# Editing a nanobody against a TPA1/OFD1 prolyl hydroxylase domain

The surface this nanobody covered was a stretch of β-strands and neighboring loops, with aromatic and aliphatic side chains set among charged ones. It belonged to a Triatominae protein containing a prolyl 3,4-dihydroxylase TPA1/OFD1 N-terminal domain. All structures and binding outcomes here came from computation, not experiment.

Target: MSKSNGAVFNESYRDLKLIDEVKKKYKSLIPCKFENYELITTPFRLLKLSEVIKDNAFLKILQKDLLNLDYVRKDNDLYNLQQSADLNSCTVDSITQFVHLLRSKIEPLLANIIGVTFNGTLSITASLYKSGEYLLCHDDRCDDRCVAFVYYVTESIAEAGGHFRMFDHD

Starting nanobody: QVQLVESGGGLVQAGGSLRLSCAASGSTSSLNAMGWYRQAPGKERELVAAILVRAPFTYYADSVKGRFTISRDNAKNTVYLQMNSLKPEDTAVYYCAALGRDLRSYYWGQGTQVTVSS

Here is the predicted structure of the unmutated complex.
Amino acid sequence: MSKSNGAVFNESYRDLKLIDEVKKKYKSLIPCKFENYELITTPFRLLKLSEVIKDNAFLKILQKDLLNLDYVRKDNDLYNLQQSADLNSCTVDSITQFVHLLRSKIEPLLANIIGVTFNGTLSITASLYKSGEYLLCHDDRCDDRCVAFVYYVTESIAEAGGHFRMFDHD
Amino acid sequence: QVQLVESGGGLVQAGGSLRLSCAASGSTSSLNAMGWYRQAPGKERELVAAILVRAPFTYYADSVKGRFTISRDNAKNTVYLQMNSLKPEDTAVYYCAALGRDLRSYYWGQGTQVTVSS
């Protein structure tokens, strides 16, 4: 029986040469697809990071732990959305490991690519949809911009264990 | 394939309100994000507001923050733009836009005219 190694960041994201190429495309608003990066610019600017975590055993544990959270129904948009409390104070091991990965690896990577410094005021929640999908919504501010980070847990499990999307509009 | 149909445009006096609707039909389960662009005569098309289909995130251009509200009804596959405190500068053709979950398919509506008179 193999154990999970926890929330381990995909080592392909340490390639400084590739990071620089994506950064250039992001600044110039030129679409690109390099390994696990995909930048689209029309109609909305979105940067997708695939396989941020490659360990499927961890992702199954994370999904199970997200399913066991307490959710509150949000109906303010006629939208059937269930949302957890802020995960920054969550003590569930898999979720704590994911939040640490987000802050220590993903946020610095994205700050580098988009050329900003995040101010650290962020809210992290899990969202549950009727179809059983889980999203971790992450919001942070830098200068005069608002950046949303969305991690799709269930949508990407069949495709290699999740993907990360950043939605940025100035 | 997705089709987008805008409605709710018209003529309104400054300070008034309008609510735009964008109904999506077809393969709507394939959508990731929807939003509104506008284009005044002789100007470039600009993003006004956007909303993610499967996350509680919205975006607004600085020129409309506090006055416009984007919302969605996923059961009807419809996105709304509530426009309050309208100004003559808001006069434009408003276009609905959508982005597919494949991040490559995108769709535009045909537009609805909004005219704000002094």
């Amino acid at each position: 029986m193999s154990k999970s190694n926890g929330a381990v960041f995909n080592e392909s994201y340490r390639d400084l040469k590739l990071i620089d190429e994506v950064k250039k495309k992001y600044k110039s608003l030129i679409p690109c697809k390099f390994e696990n990066y995909e930048l689209i610019t029309t109609p909305f600017r979105l940067l997708k990071l695939s396989e941020v975590i490659k360990d499927n055993a961890f992702l199954k544990i994370l999904q199970k732990d997200l399913l066991n959270l307490d959710y509150v129904r949000k109906d303010n948009d006629l939208y059937n959305l269930q949302q957890s409390a802020d995960l920054n104070s969550c003590t569930v091991d898999s979720i704590t490991q994911f939040v640490h990965l987000l802050r220590s690896k993903i946020e610095p990577l994205l700050a580098n690519i988009i050329g900003v410094t995040f101010n650290g005021t962020l809210s992290i929640t899990a969202s549950l949809y009727k179809s059983g999908e889980y999203l971790l919504c992450h919001d942070d501010r830098c200068d005069d911009r608002c950046v949303a980070f969305v991690y799709y847990v269930t949508e990407s499990i069949a495709e290699a264990g999740g993907h990360f999307r950043m939605f940025d509009h100035d | 394939q997705v089709q987008l149909v805008e409605s709710g445009g018209g003529l309104v006096q400054a300070g008034g309100s309008l609510r735009l609707s964008c109904a999506a039909s077809g393969s709507t389960s394939s959508l990731n994000a929807m939003g509104w662009y506008r284009q005044a005569p002789g100007k470039e098309r600009e993003l006004v507001a956007a909303i993610l289909v499967r996350a509680p995130f919205t975006y607004y251009a600085d020129s409309v923050k506090g006055r416009f509200t984007i919302s969605r009804d996923n059961a009807k596959n419809t996105v709304y733009l509530q426009m309050n405190s309208l100004k003559p500068e808001d006069t434009a053709v408003y276009y609905c836009a959508a982005l597919g979950r494949d991040l490559r398919s995108y769709y535009w509506g045909q537009g609805t005219q909004v005219t704000v008179s002094s």

Numbering runs sequentially along each chain and follows no antibody scheme. At the start, the binder's framework residues Y37, L47 and W108 rested on the target's P43/F44 loop region. CDR2 reached across target Y129, C137 and F167, while CDR3 extended toward target E38, I40 and K48. Each step edited the best design so far, called the template, and was compared with it.

## Step 1: L103->F

This edit gave a predicted loss and was dropped. In CDR3, L103 had packed against target I40, L46 and K48. Phenylalanine kept these and added E38 and R165, but across the interface CDR2 gave up its hydrogen bonds to target Y129 and its salt bridge to E133, finding S131 and Y134 instead. The bulkier ring may have disturbed the wider fit.

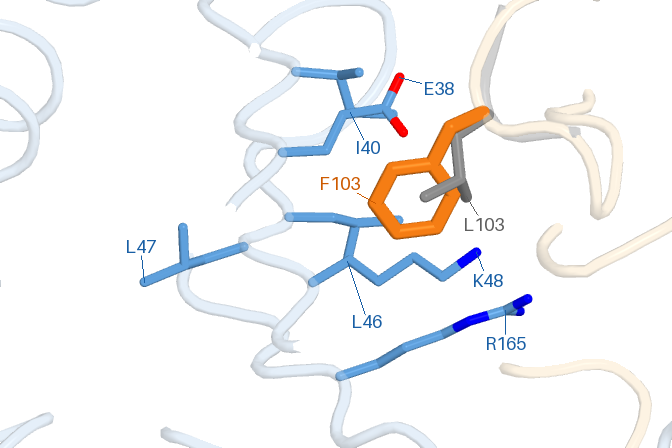
L103->F with target E38, I40, L46, K48 and R165, showing the old side chain in gray, the new one in orange and target residues in blue. These views use one predicted model apiece and draw its polar contacts as dashes; a bond that most other predictions lack is treated as absent in the text.

## Step 2: A33->I

A predicted gain made this the new template. Alanine in CDR1 had reached only target F44, whereas isoleucine also reached L46. The larger, branched side chain probably filled spare room between these hydrophobic residues.

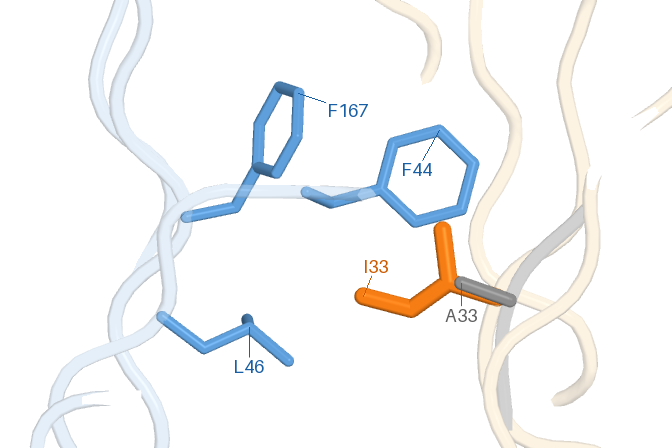
A33->I with target F44, L46 and F167.

## Step 3: N32->F + M34->V + R54->F + L99->Q

Together these produced a predicted gain, and all were carried forward. In CDR1, F32 exchanged asparagine's hydrogen bond to target Y152 for packing against L46, V150 and R165. In CDR2, F54 gave up arginine's salt bridge to target E133 and backbone bond to Y129, but still lay against Y129 and L135 and added L81.

Position 34 only grazed target F44 either way, and Q99 in CDR3 kept target F44 and L46 while losing P43. Burying aromatic rings against nonpolar surface is a plausible explanation, though no edit was isolated.

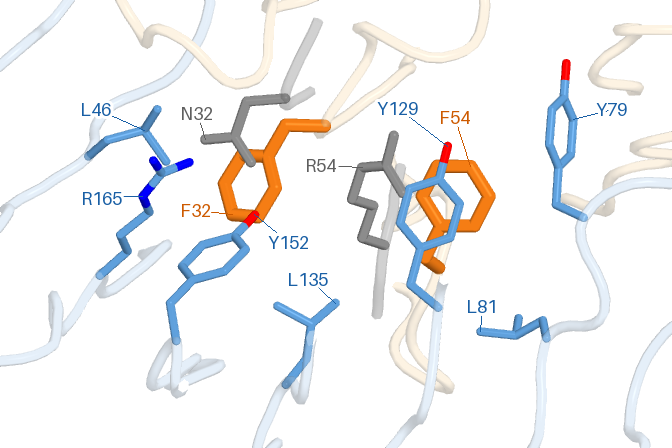
R54->F and N32->F with target L46, L81, Y129, L135, Y152 and R165.

## Step 4: R101->F

Predicted binding was essentially unchanged, so the template stayed. This CDR3 arginine had paired with target E133 while sitting near the like-charged K130. Phenylalanine replaced both interactions with packing against target Y129, L135, Y152 and R165, and kept the backbone hydrogen bond to R165. The new packing may have roughly offset the lost salt bridge and a lost contact between binder P56 and target C137.

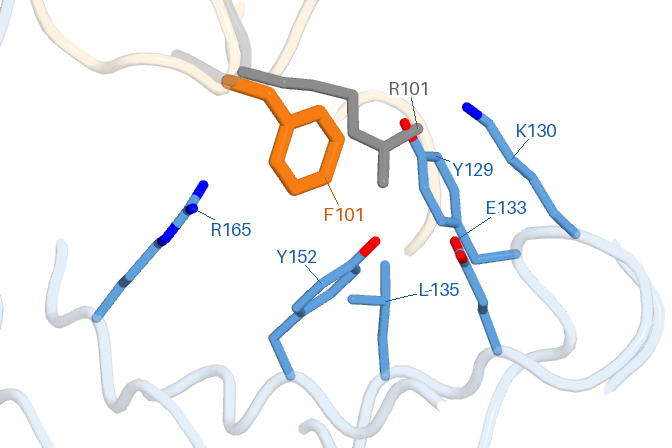
R101->F with target Y129, K130, E133, L135, Y152 and R165.

## Step 5: V53->I

The prediction showed no real change, and the edit was not kept. Valine at this CDR2 position had no consistent target contact, and isoleucine only brushed target Y79. Binder R101 picked up a hydrogen bond to target Y129, without apparent benefit.

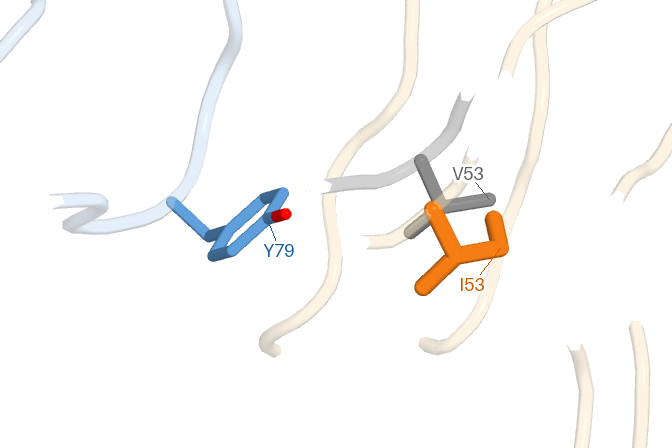
V53->I with target Y79.

## Step 6: P56->D + R101->F

The pair brought a predicted gain and entered the template. F101 made the same contacts as in step 4. In CDR2, aspartate lost proline's packing against target Q83 and C137, barely reaching Q83.

Since R101->F alone had been neutral, P56->D appeared to make the difference, by itself or in combination. The immediate contacts did not explain why, although later models of the template showed D56 in a salt bridge with target K74.

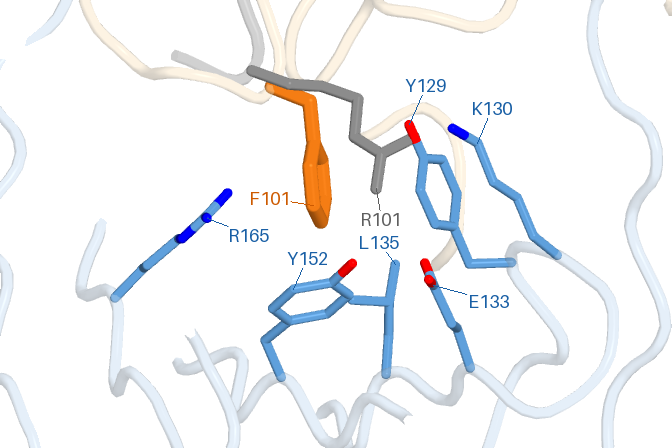
R101->F, here in the double edit, with target Y129, L135, Y152 and R165.

## Step 7: T28->I + S29->F

Both CDR1 edits were kept after a predicted gain. Position 28 had no stable target contact before or after. F29 lost serine's backbone hydrogen bond to target Y129 and only skimmed N80 and Y129. In the framework, binder K65 gained a hydrogen bond to the backbone of target D144. These modest changes left the cause unclear.

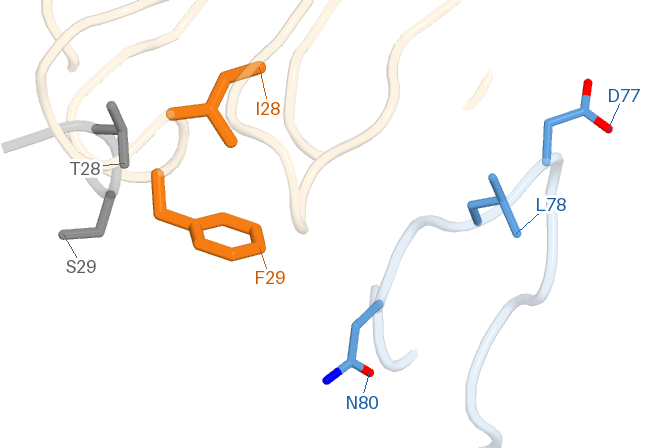
S29->F and T28->I with target D77, L78 and N80.

## Step 8: F32->W + D56->R + F57->L + L103->W

The result was a large predicted loss, and the set was discarded. The binder shifted on the target. W32 added target F167 to its contacts, but R56 found no partner where aspartate had paired with target K74.

In CDR2, F57 had spanned target D139, C146, V147, A148 and F167; leucine kept only C146 and A148 and added H169. W103 lost target I40 and K48, retaining R165. The charge reversal, the missing ring and the extra bulk could each have contributed.

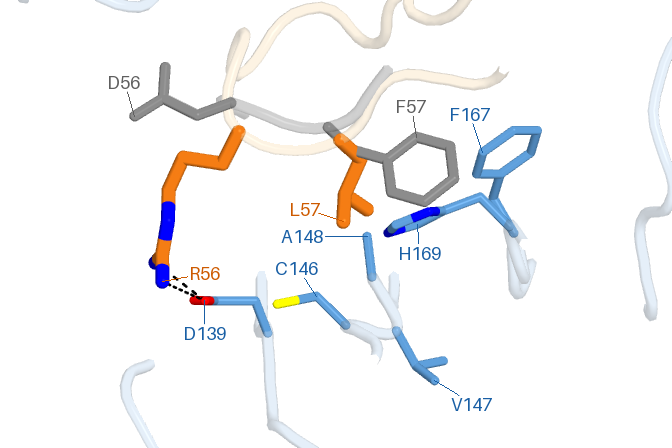
F57->L and D56->R with target D139, C146, V147, A148, F167 and H169, the old binder overlaid on the new pose.

## Step 9: G35->D + L103->K

A large predicted loss ruled this pair out. The binder adopted a different pose altogether. G35 in CDR1 had lain just within reach of target F44, but D35 hydrogen-bonded to Y79. K103 left target I40, K48 and R165 for Q83 and T125. The original pose may have been unable to hold an acid beside F44, or a lysine between two basic target residues.

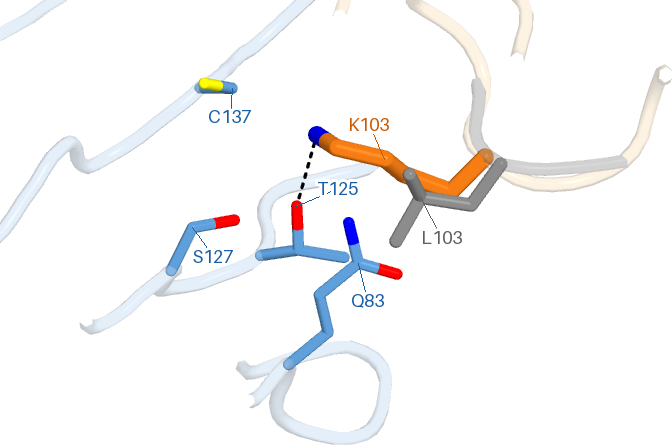
L103->K with target Q83, T125, S127 and C137, the old binder overlaid on the new pose.

## Step 10: F29->S + F54->R + Q99->L + F101->L

These edits caused a large predicted loss and were rejected. S29 lost its light contact with the target. R54 kept target Y129 but lost L81, L135 and a backbone bond to S127. L101 retained its backbone bond to target R165 but none of the ring's packing. L99 did add target P43. Removing both rings from the target's Y129/L135 patch was a likely cause.

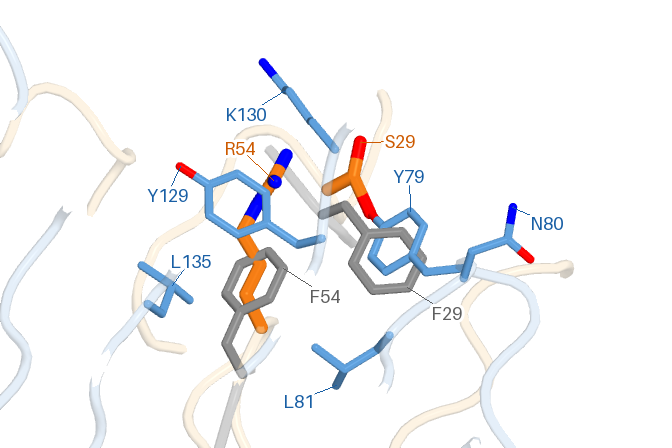
F54->R and F29->S with target N80, L81, Y129 and L135.

## Step 11: V53->W + F57->L

The template stayed, as this pair gave a large predicted loss. Valine had grazed target L81, and tryptophan found no lasting contact. L57 held target D139 and A148 but lost C146, V147 and F167, while binder F54 lost its backbone bond to target S127. As in step 8, leucine seemed too small to replace the ring, though tryptophan may have shared the blame.

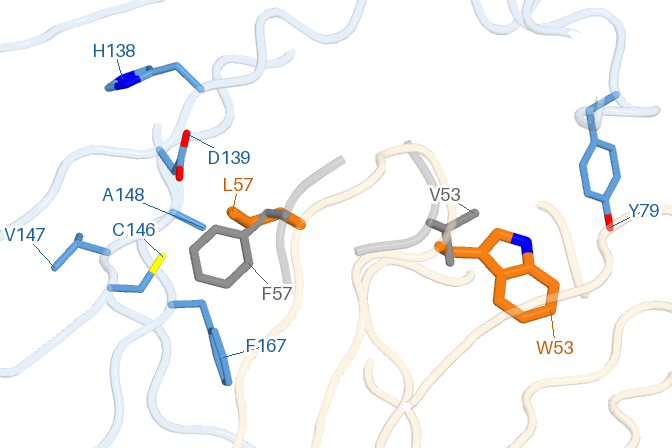
F57->L and V53->W with target Y79, D139, C146, V147, A148 and F167.

## Step 12: A55->S + R104->Y

A predicted gain carried both into the template. In CDR2, serine touched target C137 just as alanine had. In CDR3, R104 had formed a salt bridge with target E38, but close to the positive K33 and K48. Tyrosine hydrogen-bonded to both E38 and K48 and packed against E38 and I40.

A neutral hydroxyl can donate and accept hydrogen bonds, which plausibly suited this mixture of charges. Binder Q99 also gained a bond to the backbone of target T42. Neither edit was tested alone.

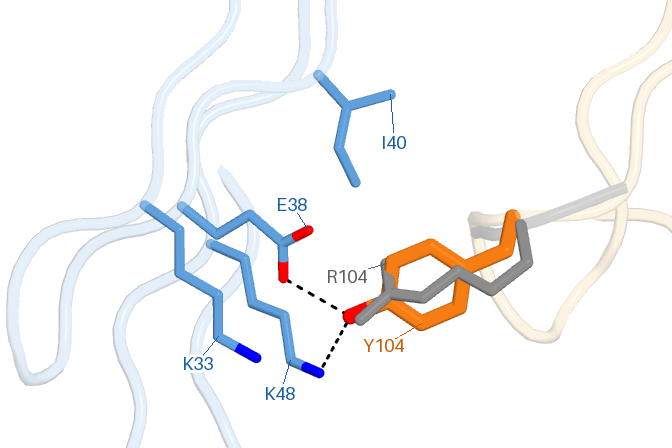
R104->Y with target K33, E38, I40 and K48.

## Step 13: Q99->R + F101->E

This combination led to a predicted loss and was dropped. R99 kept the backbone bond to target T42 and reached I40, but lost glutamine's bond and packing with F44. E101 gained a salt bridge to target R165 and a hydrogen bond to Y152, while leaving Y129 and L135. Binder Y104 also lost its bond to target E38. The new polar pairings apparently did not repay these losses.

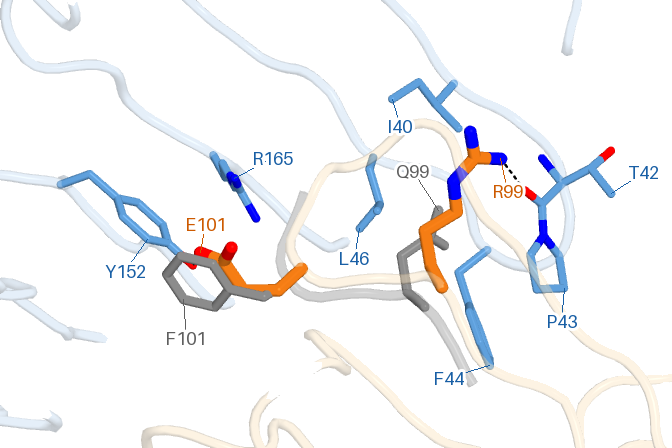
Q99->R and F101->E with target I40, T42, F44, Y152 and R165.

## Step 14: F29->H + F54->G

The predicted loss was large, and neither edit was kept. H29 moved from target N80 to Y79 and made a backbone bond to Y129. G54 kept the backbone bond to target S127 but lost the one to Q83, along with all packing against L81, Y129 and L135. Emptying that hydrophobic site, and perhaps loosening CDR2, was the likelier cause.

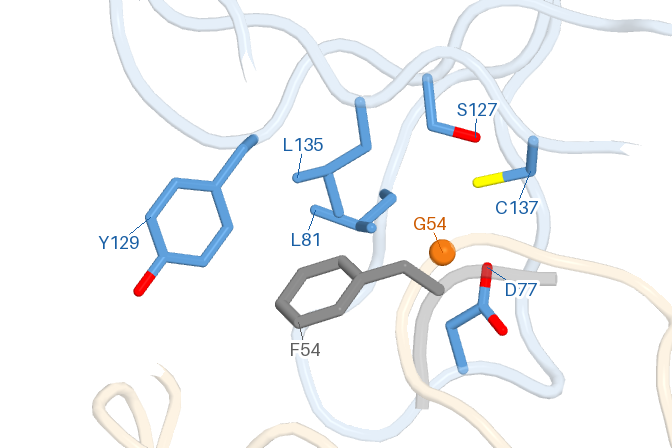
F54->G with target L81, S127, Y129 and L135.

## Step 15: F32->W + Y59->L

A predicted loss left the template unchanged. W32 kept target V150 and R165 and added L46, but neighboring binder I33 lost L46, and Y104 lost its bond to target K48. In CDR2, L59 touched target F167 and H169 as tyrosine had. Tryptophan may have crowded its neighbor, or leucine may have covered the same partners less well.

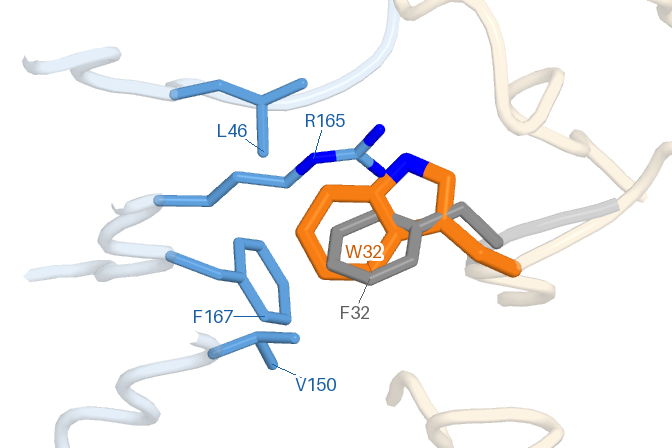
F32->W with target L46, V150, R165 and F167.

## Step 16: F54->S + F57->R + Y59->R + F101->I

This set was discarded after a large predicted loss. S54 barely reached target L81, L135 and C137. R57 formed a salt bridge with target D139 but abandoned C146, V147, A148 and F167. R59 retained target F167 and H169, while I101 kept Y129 and Y152 but lost L135 and the backbone bond to R165. Stripping out so much aromatic packing probably outweighed the new charge pair.

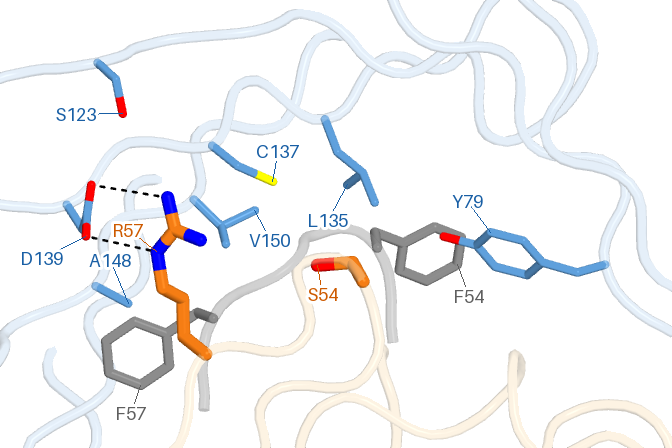
F54->S and F57->R with target L135, C137, D139 and A148.

## Step 17: F101->Y + Y104->F

Despite their similar shapes, these replacements gave a large predicted loss and were not kept. The pose shifted, and F104 lost all of tyrosine's contacts with target E38, I40 and K48. Y101 kept target Y129 and L135 and added Y79 and V150, with its backbone bond moving from R165 to Y152. Removing the hydroxyl at 104 may have released an anchor, or adding one at 101 may have displaced the loop.

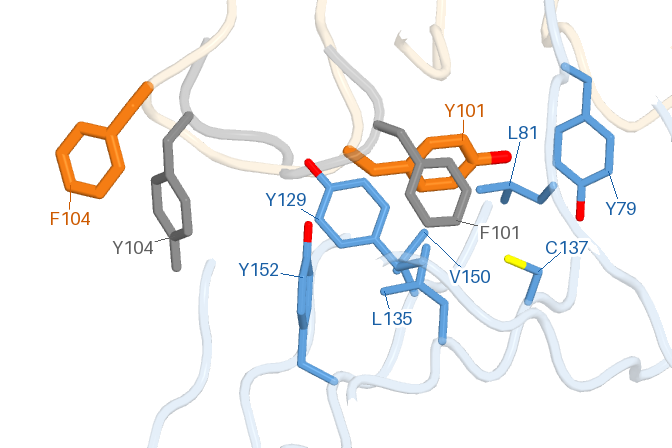
F101->Y and Y104->F with target Y79, Y129, L135, V150 and Y152, the old binder overlaid on the new pose.

## The resulting design

The best design was the template from step 12, with a confidently modelled interface and a large predicted gain over the start. It carried T28->I + S29->F + N32->F + A33->I + M34->V + R54->F + A55->S + P56->D + L99->Q + R101->F + R104->Y.

Final nanobody: QVQLVESGGGLVQAGGSLRLSCAASGSIFSLFIVGWYRQAPGKERELVAAILVFSDFTYYADSVKGRFTISRDNAKNTVYLQMNSLKPEDTAVYYCAAQGFDLYSYYWGQGTQVTVSS

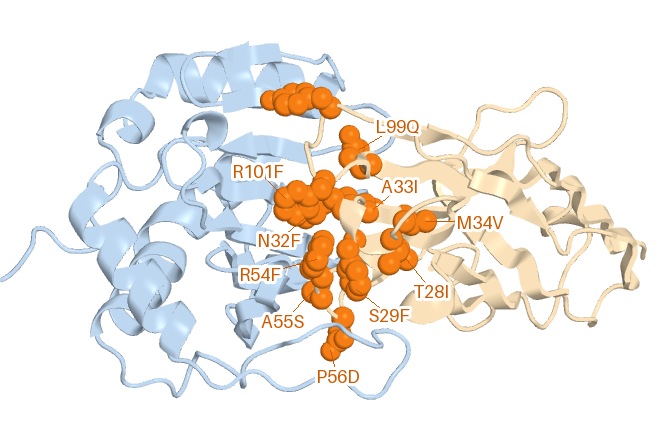
The whole final complex, with the target in pale blue, the binder in pale orange and side chains that differ from the start as orange spheres.

## What this target wants from a binder

The predictions favored broad hydrophobic coverage. Binder F54 and F101 shared the target's Y129/L135 patch, F57 covered C146 through A148 and F167, and F32 lay against V150 and R165. Binder I33, the only isolated edit with a predicted gain, fitted against target F44 and L46, while Y37, L47 and W108 held the P43/F44 loop. Most other preferences were inferred from combined edits.

Among polar residues, the predictions favored binder Y104 between target E38 and K48, Q99 along the T42 to F44 backbone, and D56 near K74.

They argued against trading the rings at binder positions 54, 57, 59 and 101 for smaller or charged side chains, even where a salt bridge resulted. Designs with tryptophan at 32 or 53, aspartate at 35, or phenylalanine, tryptophan or lysine in place of L103 also brought predicted losses. A new contact seemed most useful when it left the surrounding packing and the pose intact.